The nanobody covers a largely hydrophobic surface formed by one face of a helix and the neighbouring strands and loops, with charged side chains around its rim. This surface belongs to a putative Se/S carrier protein-like domain-containing protein from Clostridium. All structures and outcomes here come from predicting the complex and scoring its interface, and none has been confirmed by experiment.

Target sequence: MKFKYLVVLVSNNHSTLLYKNLLRKGCEIDLISAPSNISRGCAKAIRFNESDTAIVVQEIKNNKIIVKGIYRIVNENNSISYVPV

Starting nanobody: QLQLVESGGGLVQAGGSMRLSCAASGSFPVIYEGWHRQAPGKQRELVAAIVLGLISYDDSVKGRFTISRDNTKNTVYLQMNSLKVEDTAVYYCARDVLRRLRLQEYWGQGTQVTVSS

Here is the predicted structure of the unmutated complex.
């Protein structure tokens, strides 16, 4: 599976900032609406692959991003689930 | 409150081995676990890290040092083999945990490793 992790963000400002910074650093990422079973609001999330974990974590620290949660993406029997890390 | 306690440091002859331990008292989602070192007069540098399961090493220790985790003991280890005098430093463990919607960084007190020729 290409994407291994999901970070769920609290604010749109932080979502936009993190997304733009990760693209600038060459990360292969996807900005999506957070899954409804994780967040009931219109929260945004970023999917990223395992090879980018260090960059993603460093950018969250450097920009003091407020994070609702980080999840591992599990694909089993054609079903996607999210396991908190 | 999360507390990190290093142990295992000391004096060892070059070519020897030593294992450092970092035990944690808290139960928070762990995003980053790392070993850092600081030699006298130098900046603290990363030695080895686990970031969401991805292990990395500084080039100077690859093949000689191994980072590992025992989840049942909430403890991270640094196995150091083929030690060199240049490995002499205070070794610190660090964790980033997700707490109160933020990555919070915690450090241990440090343990001295001295490699004699």
């Amino acid at each position: 599976m290409k994407f291994k992790y999901l970070v769920v963000l609290v604010s749109n400002n932080h979502s936009t900032l993190l997304y733009k910074n990760l693209l600038r650093k060459g990360c292969e990422i996807d900005l999506i609406s957070a899954p409804s079973n994780i967040s009931r609001g219109c929260a945004k999330a970023i999917r990223f692959n395992e090879s980018d974990t260090a960059i993603v974590v460093q950018e969250i620290k450097n920009n003091k991003i407020i994070v609702k949660g980080i999840y591992r993406i599990v694909n089993e029997n054609n079903s996607i689930s999210y396991v908190p890390v | 409150q999360l507390q990190l306690v290093e142990s295992g440091g000391g004096l060892v002859q070059a070519g020897g081995s030593m294992r450092l331990s970092c035990a944690a008292s808290g139960s928070f989602p762990v995003i980053y676990e790392g070993w850092h070192r600081q030699a006298p007069g130098k900046q603290r540098e990363l030695v080895a890290a686990i970031v969401l399961g991805l292990i990395s090493y500084d080039d100077s220790v690859k093949g000689r040092f191994t980072i590992s985790r025992d989840n049942t003991k909430n403890t991270v280890y640094l196995q150091m083999n083929s030690l060199k005098v240049e490995d002499t430093a205070v070794y610190y463990c660090a964790r980033d945990v997700l707490r109160r919607l933020r990555l919070q960084e915690y450090w241990g007190q440090g343990t001295q490793v001295t490699v004699s020729s």

Numbering runs sequentially along each chain and follows no antibody scheme. At the start, the binder's Ile31 in CDR1 and Val51 and Leu52 in CDR2 sit against the target's helix and nearby strands. In CDR3, Leu98 and Leu101 meet target Val67, while Asp96, Leu103 and Glu105 gather around target Lys61. This nanobody is the first working design.

## Design 1

Pro29→Leu/Glu105→Trp scores far below the working design. Pro29 in CDR1 only grazes target Val85, while Glu105 forms a salt bridge with target Lys61. The variant cannot be placed on the target with confidence, which could reflect the lost charge pair, a loop no longer restrained by proline, or both.

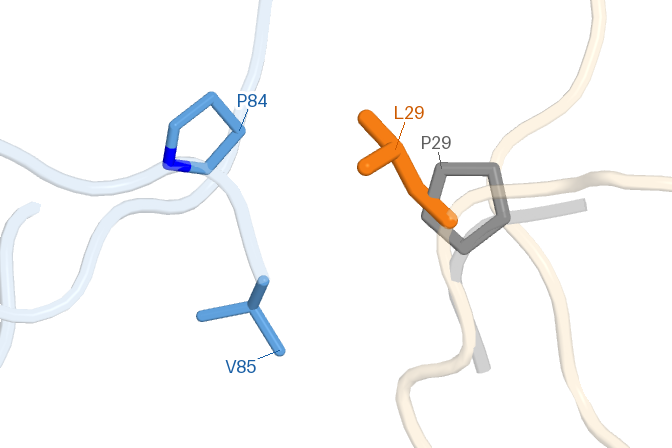
Pro29→Leu beside target Pro84 and Val85, with the old side chain gray, the new one orange and target residues blue. These views use one predicted model apiece and draw its polar contacts as dashes; some don't hold up in repeat predictions, and the text doesn't count them.

## Design 2

Pro29→Val/Leu52→Ile/Leu103→Tyr also scores far below, and no reliable complex emerges. Leu52 normally nestles among target Tyr5, Phe48, Thr53 and Val85, and Leu103 lies against target Ile60 and Lys61. Different branching or added bulk may fit these sites poorly, but the three swaps cannot be separated.

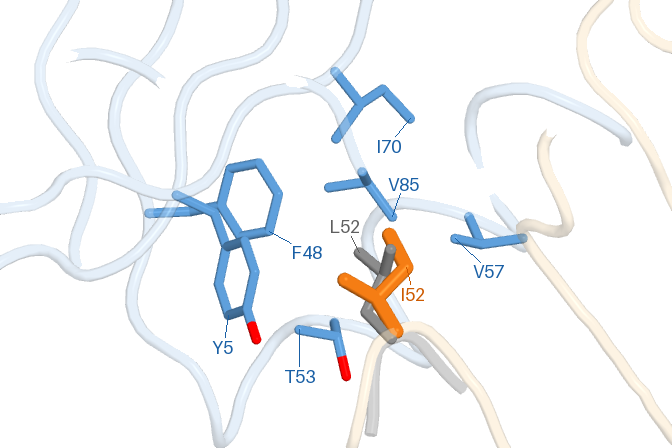
Leu52→Ile among target Tyr5, Phe48, Thr53 and Val85.

## Design 3

With Leu54→Lys/Asp96→Gln, the nanobody scores above the working design. Leu54 in CDR2 merely skims the target, whereas lysine rests against target Glu50, plausibly helped by their opposite charges. Gln96 still contacts target Lys61 but gives up the salt bridge, and Leu52 gains contact with target Val57. Both swaps carry forward.

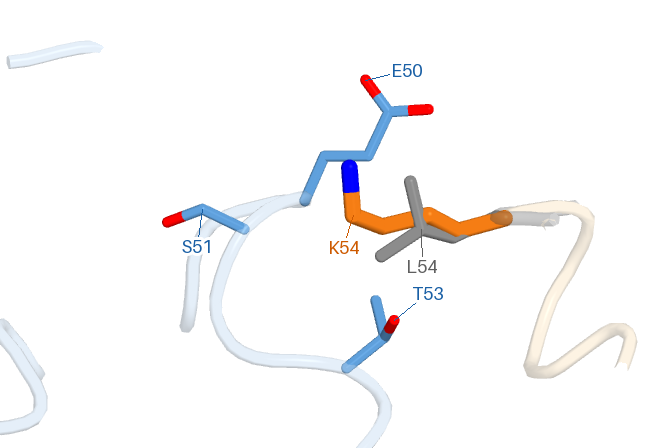
Leu54→Lys near target Glu50, Ser51 and Thr53.

## Design 4

Val51→Leu/Lys54→His scores below the working design. His54 gains a hydrogen bond to target Glu50, but Leu51 loses the backbone hydrogen bond to target Thr53. Leu52 also parts from target Val57 and Ile70, and Gln96 from target Lys61. The longer leucine may nudge CDR2 out of position, though histidine could share the blame.

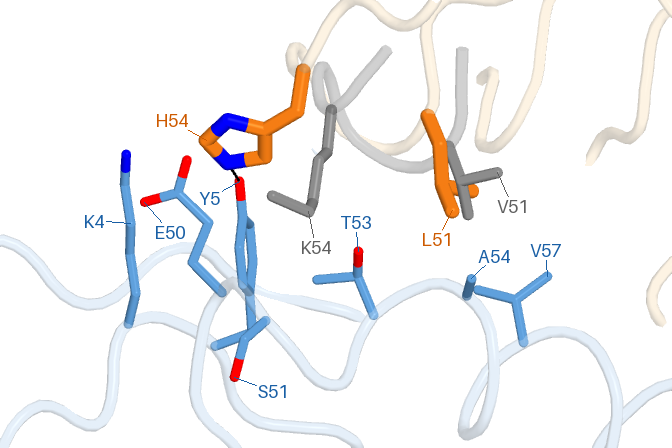
Val51→Leu/Lys54→His with target Glu50, Thr53, Ala54 and Val57.

## Design 5

Gln96→Asp/Leu103→Ile scores about level with the working design, which stays in place. Asp96 restores the salt bridge to target Lys61, and Ile103 keeps leucine's contacts with target Ile60 and Lys61. Meanwhile, Ile31 loses target Ile70 and Glu105 no longer presses against Lys61, so gains and losses may cancel.

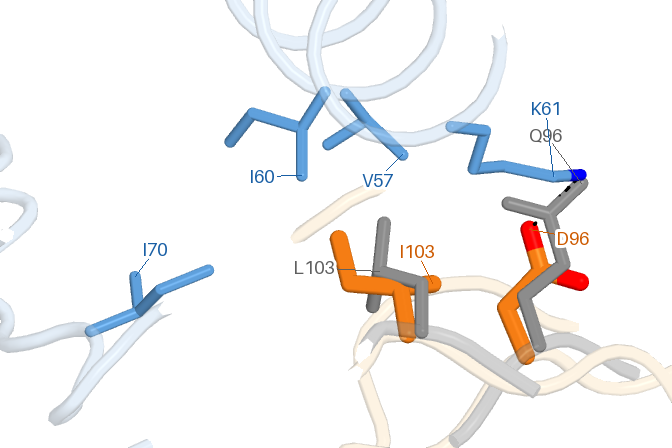
Gln96→Asp/Leu103→Ile around target Ile60 and Lys61.

## Design 6

The pair Val51→Tyr/Arg102→Asp scores far below, leaving the binding pose uncertain. Val51 sits close against target Thr53, Ala54 and Val57, where an aromatic ring probably lacks room. Aspartate also shortens and reverses the charge of a CDR3 side chain that leans on target Ile66, so either swap could contribute.

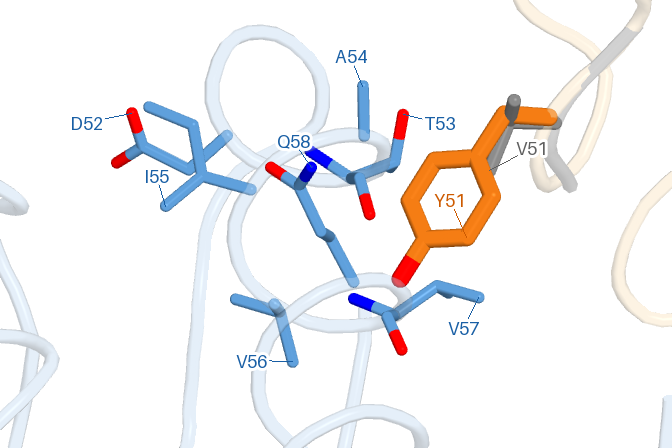
Val51→Tyr, laid onto the earlier design's pose, by target Thr53, Ala54 and Val57.

## Design 7

Leu101→Met/Arg102→Tyr scores above the working design and replaces it. Met101 preserves the contacts with target Ile66 and Val67, including the backbone-to-backbone hydrogen bond with Val67. Tyr102 keeps target Ile66 and adds Lys64. Either the flexible methionine or the broader reach of tyrosine could explain the gain.

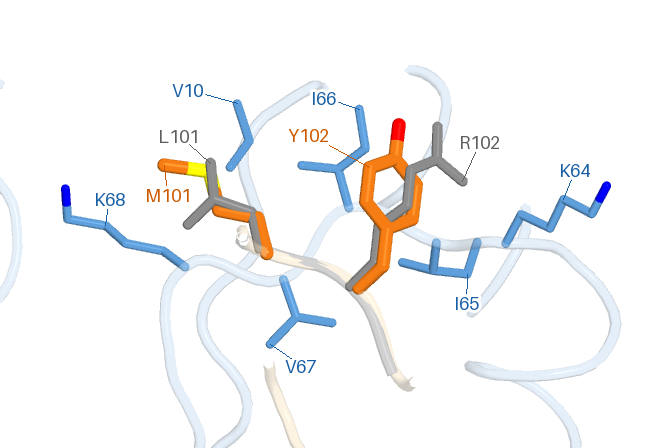
Leu101→Met/Arg102→Tyr along target Lys64, Ile66 and Val67.

## Design 8

Val30→Ile/Tyr102→Arg leaves the score essentially unchanged and is not kept. Neither side chain at CDR1 position 30 touches the target consistently, and Arg102 retains target Ile66 while losing Lys64. That extra contact therefore looks dispensable, which hints that methionine matters more in design 7.

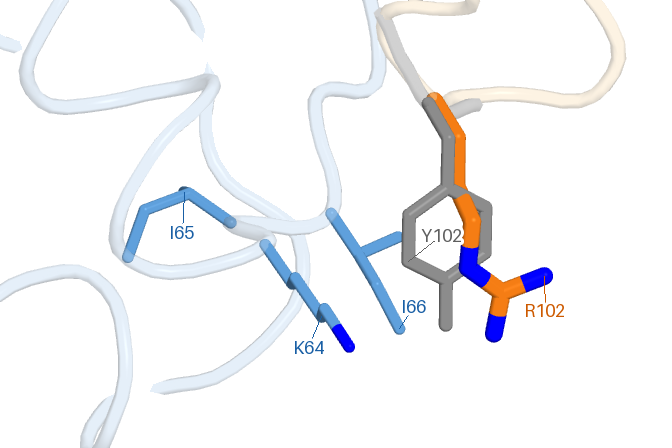
Tyr102→Arg beside target Lys64, Ile65 and Ile66.

## Design 9

Together, Gln96→Asp/Met101→Leu/Leu103→Ile score below the working design. The salt bridge to target Lys61 returns, but Leu101 holds target Val67 only through the backbone hydrogen bond, and Ile103 misses target Val57, which Leu103 now reaches. Ile31 and Glu105 lose the same contacts as in design 5. Since the swaps at 96 and 103 are jointly neutral there, suspicion falls on losing methionine.

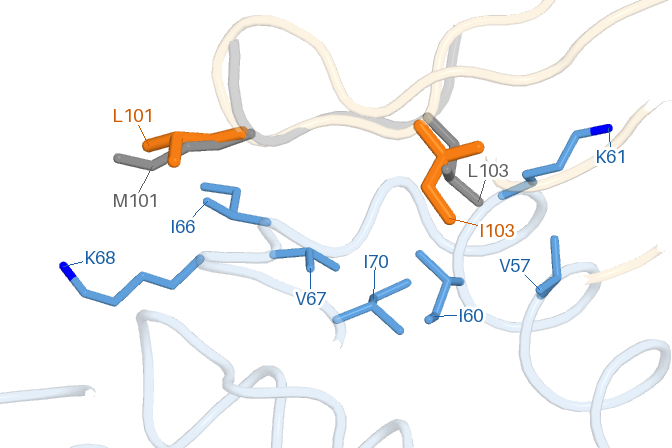
Met101→Leu/Leu103→Ile with target Val57, Ile60, Ile66 and Val67.

## Design 10

Gln96→Asp/Met101→Leu scores below as well, so the drop does not require Ile103. Asp96 again pairs with target Lys61, Leu101 again keeps its hydrogen bond but loses its close fit against target Val67, and Leu103 slips off target Val57. Unbranched methionine may follow the target's loop better than leucine does.

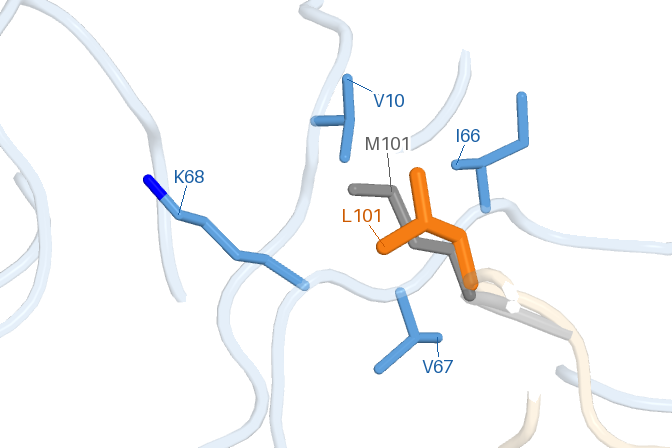
Met101→Leu near target Val10, Ile66, Val67 and Lys68.

## Design 11

For Pro29→Leu/Leu98→Val, the score falls far below the working design, and the prediction settles on no dependable pose. Valine shortens a side chain that reaches target Val67, and leucine removes the rigid proline near target Val85. Every replacement of Pro29 so far fares badly, although always alongside other swaps.

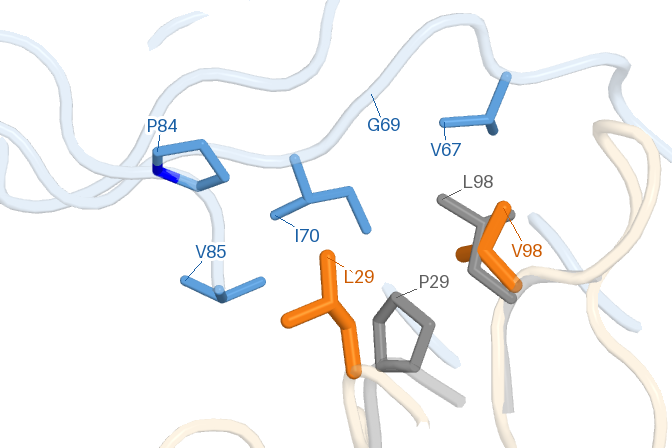
Pro29→Leu/Leu98→Val with target Val67, Gly69 and Val85.

## Design 12

Leu52→Phe/Tyr102→Trp/Leu103→Phe scores far below, with no trustworthy complex to inspect. In the working design, Leu52 is surrounded by target Tyr5, Phe48, Thr53, Val57, Ile70 and Val85, while Tyr102 meets the target's loop and Leu103 its helix. Enlarging all three probably overfills the interface.

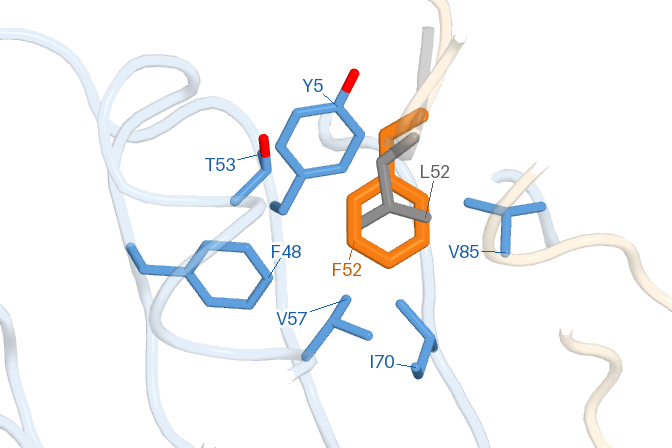
Leu52→Phe among target Tyr5, Phe48, Val57 and Ile70.

## Design 13

Glu33→Asp/Gln96→Asp/Tyr102→Arg scores above the working design, and all three swaps are kept. Asp96 regains the salt bridge with target Lys61, while Arg102 gives up tyrosine's steady contacts and position 33 in CDR1 has none before or after. Elsewhere, Leu98 gains target Gly69 and Met101 gains target Lys68, but Leu52 and Leu103 leave target Val57, and Glu105 eases away from Lys61. These mixed changes do not identify a cause.

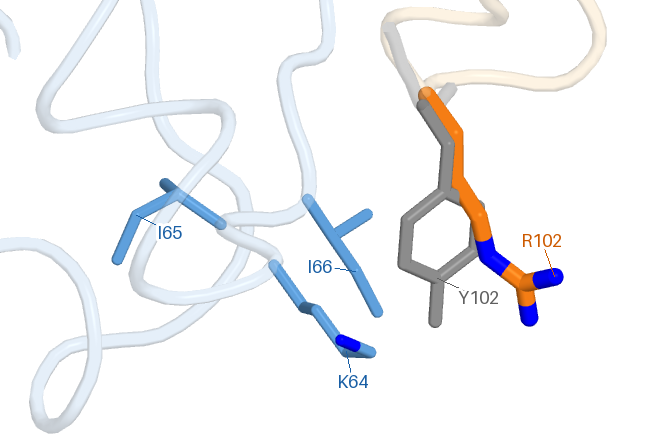
Tyr102→Arg next to target Lys64, Ile65 and Ile66.

## Design 14

With Pro29→Ser/Met101→Leu, the score drops below the working design. Ser29 adds a hydrogen bond to the backbone of target Val85, while Leu101 keeps target Ile66 and Val67 but loses Lys68. This fits a preference for methionine, though losing proline may also cost something. As in design 4, a new hydrogen bond does not ensure a better score.

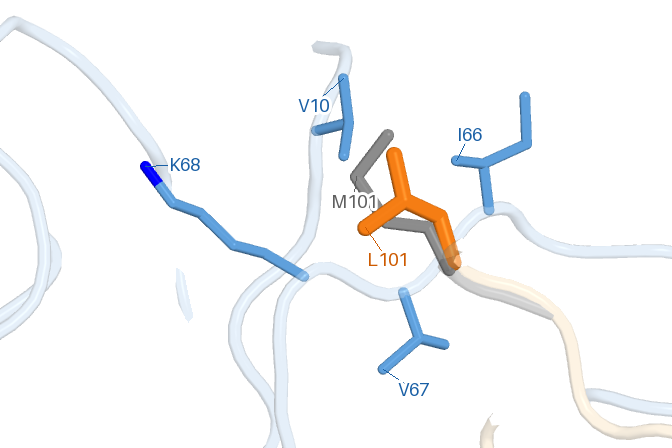
Met101→Leu against target Ile66, Val67 and Lys68.

## Design 15

Val51→Trp/Leu98→Val scores far below the working design. Trp51 keeps valine's contacts and backbone hydrogen bond, and even extends to target Gln58. Val98, however, loses target Gly69 and only brushes Val67. The visible damage is at position 98, but the bulky tryptophan may carry a penalty that the contacts do not show.

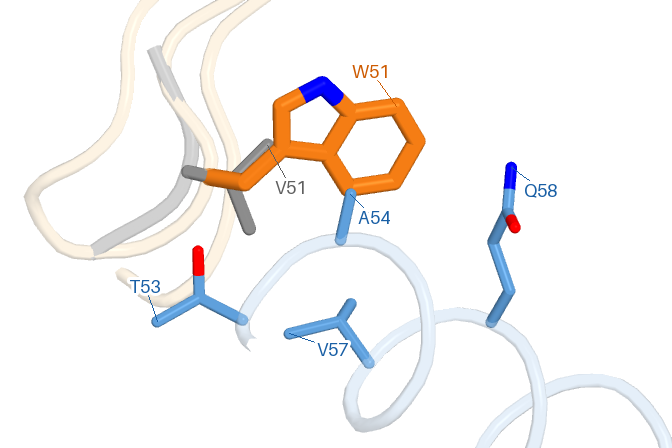
Val51→Trp by target Thr53, Ala54, Val57 and Gln58.

## Design 16

Val30→Ile/Leu103→Ile scores above the working design and takes its place. Ile30 comes just within reach of target Val85, and Ile103 holds target Ile60 and Lys61 as leucine does. Glu105 settles back against Lys61, while Ile31 loses target Ile70. Each swap appears earlier in a neutral pair, so the benefit may depend on their combination or on the surrounding sequence.

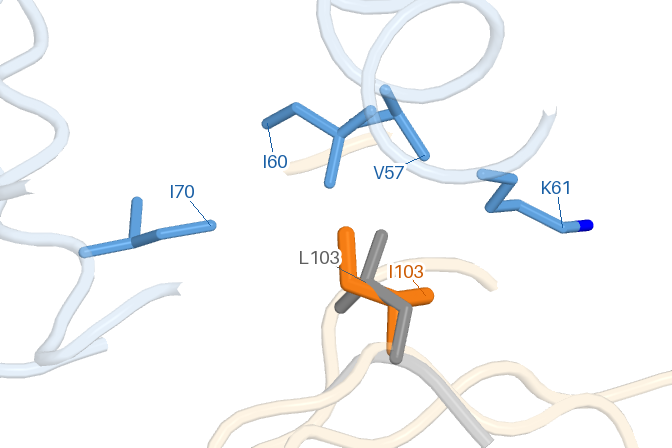
Leu103→Ile near target Val57, Ile60, Lys61 and Ile70.

## Design 17

Val51→Gln/Leu52→Tyr/Ile103→Phe scores far below, and the nanobody's placement becomes unreliable. The swaps put a polar amide against target Ala54 and Val57, a phenol ring in the hollow by target Phe48, and another ring beside target Ile60. Crowding and buried polar groups are both plausible causes.

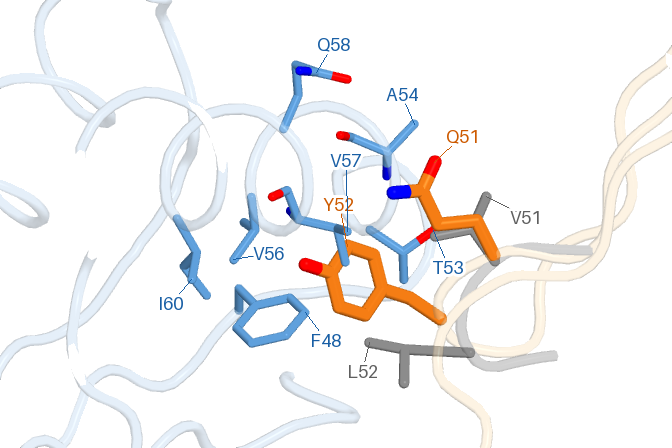
Val51→Gln/Leu52→Tyr, laid onto the earlier design's pose, with target Phe48, Thr53 and Val57.

## The overall best and what the target wants

Design 16 is the best overall and scores far above the start, with a confidently predicted interface. Its net swaps are Val30→Ile/Glu33→Asp/Leu54→Lys/Leu101→Met/Leu103→Ile.

Final nanobody: QLQLVESGGGLVQAGGSMRLSCAASGSFPIIYDGWHRQAPGKQRELVAAIVLGKISYDDSVKGRFTISRDNTKNTVYLQMNSLKVEDTAVYYCARDVLRRMRIQEYWGQGTQVTVSS

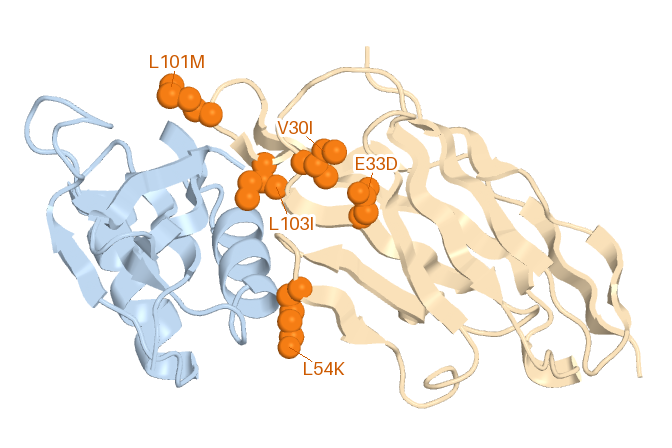
The final complex, with the target pale blue, the binder pale orange and side chains that differ from the start as orange spheres.

The predictions favor a core of modestly sized aliphatic side chains. The binder's Ile31 and Val51 cover the helix around target Val57, Leu52 fills the hollow by target Tyr5 and Phe48, and isoleucine or leucine at 103 meets target Ile60. Around target Val67, reach seems to matter, with Leu98 and the flexible Met101 preferred. Backbone hydrogen bonds from binder positions 51, 52 and 101 tie these patches down.

At the rim, the favored designs offer complementary charges, with Lys54 beside target Glu50 and with Asp96 and Glu105 around target Lys61. Glutamine is also tolerated at binder position 96, and position 102 accepts arginine or tyrosine.

For predicted binding, avoid aromatic rings at binder positions 51, 52 and 103, a shorter side chain at 98, and replacement of Pro29. These warnings all come from combined swaps, so they are firmer as a pattern than as a verdict on any single residue.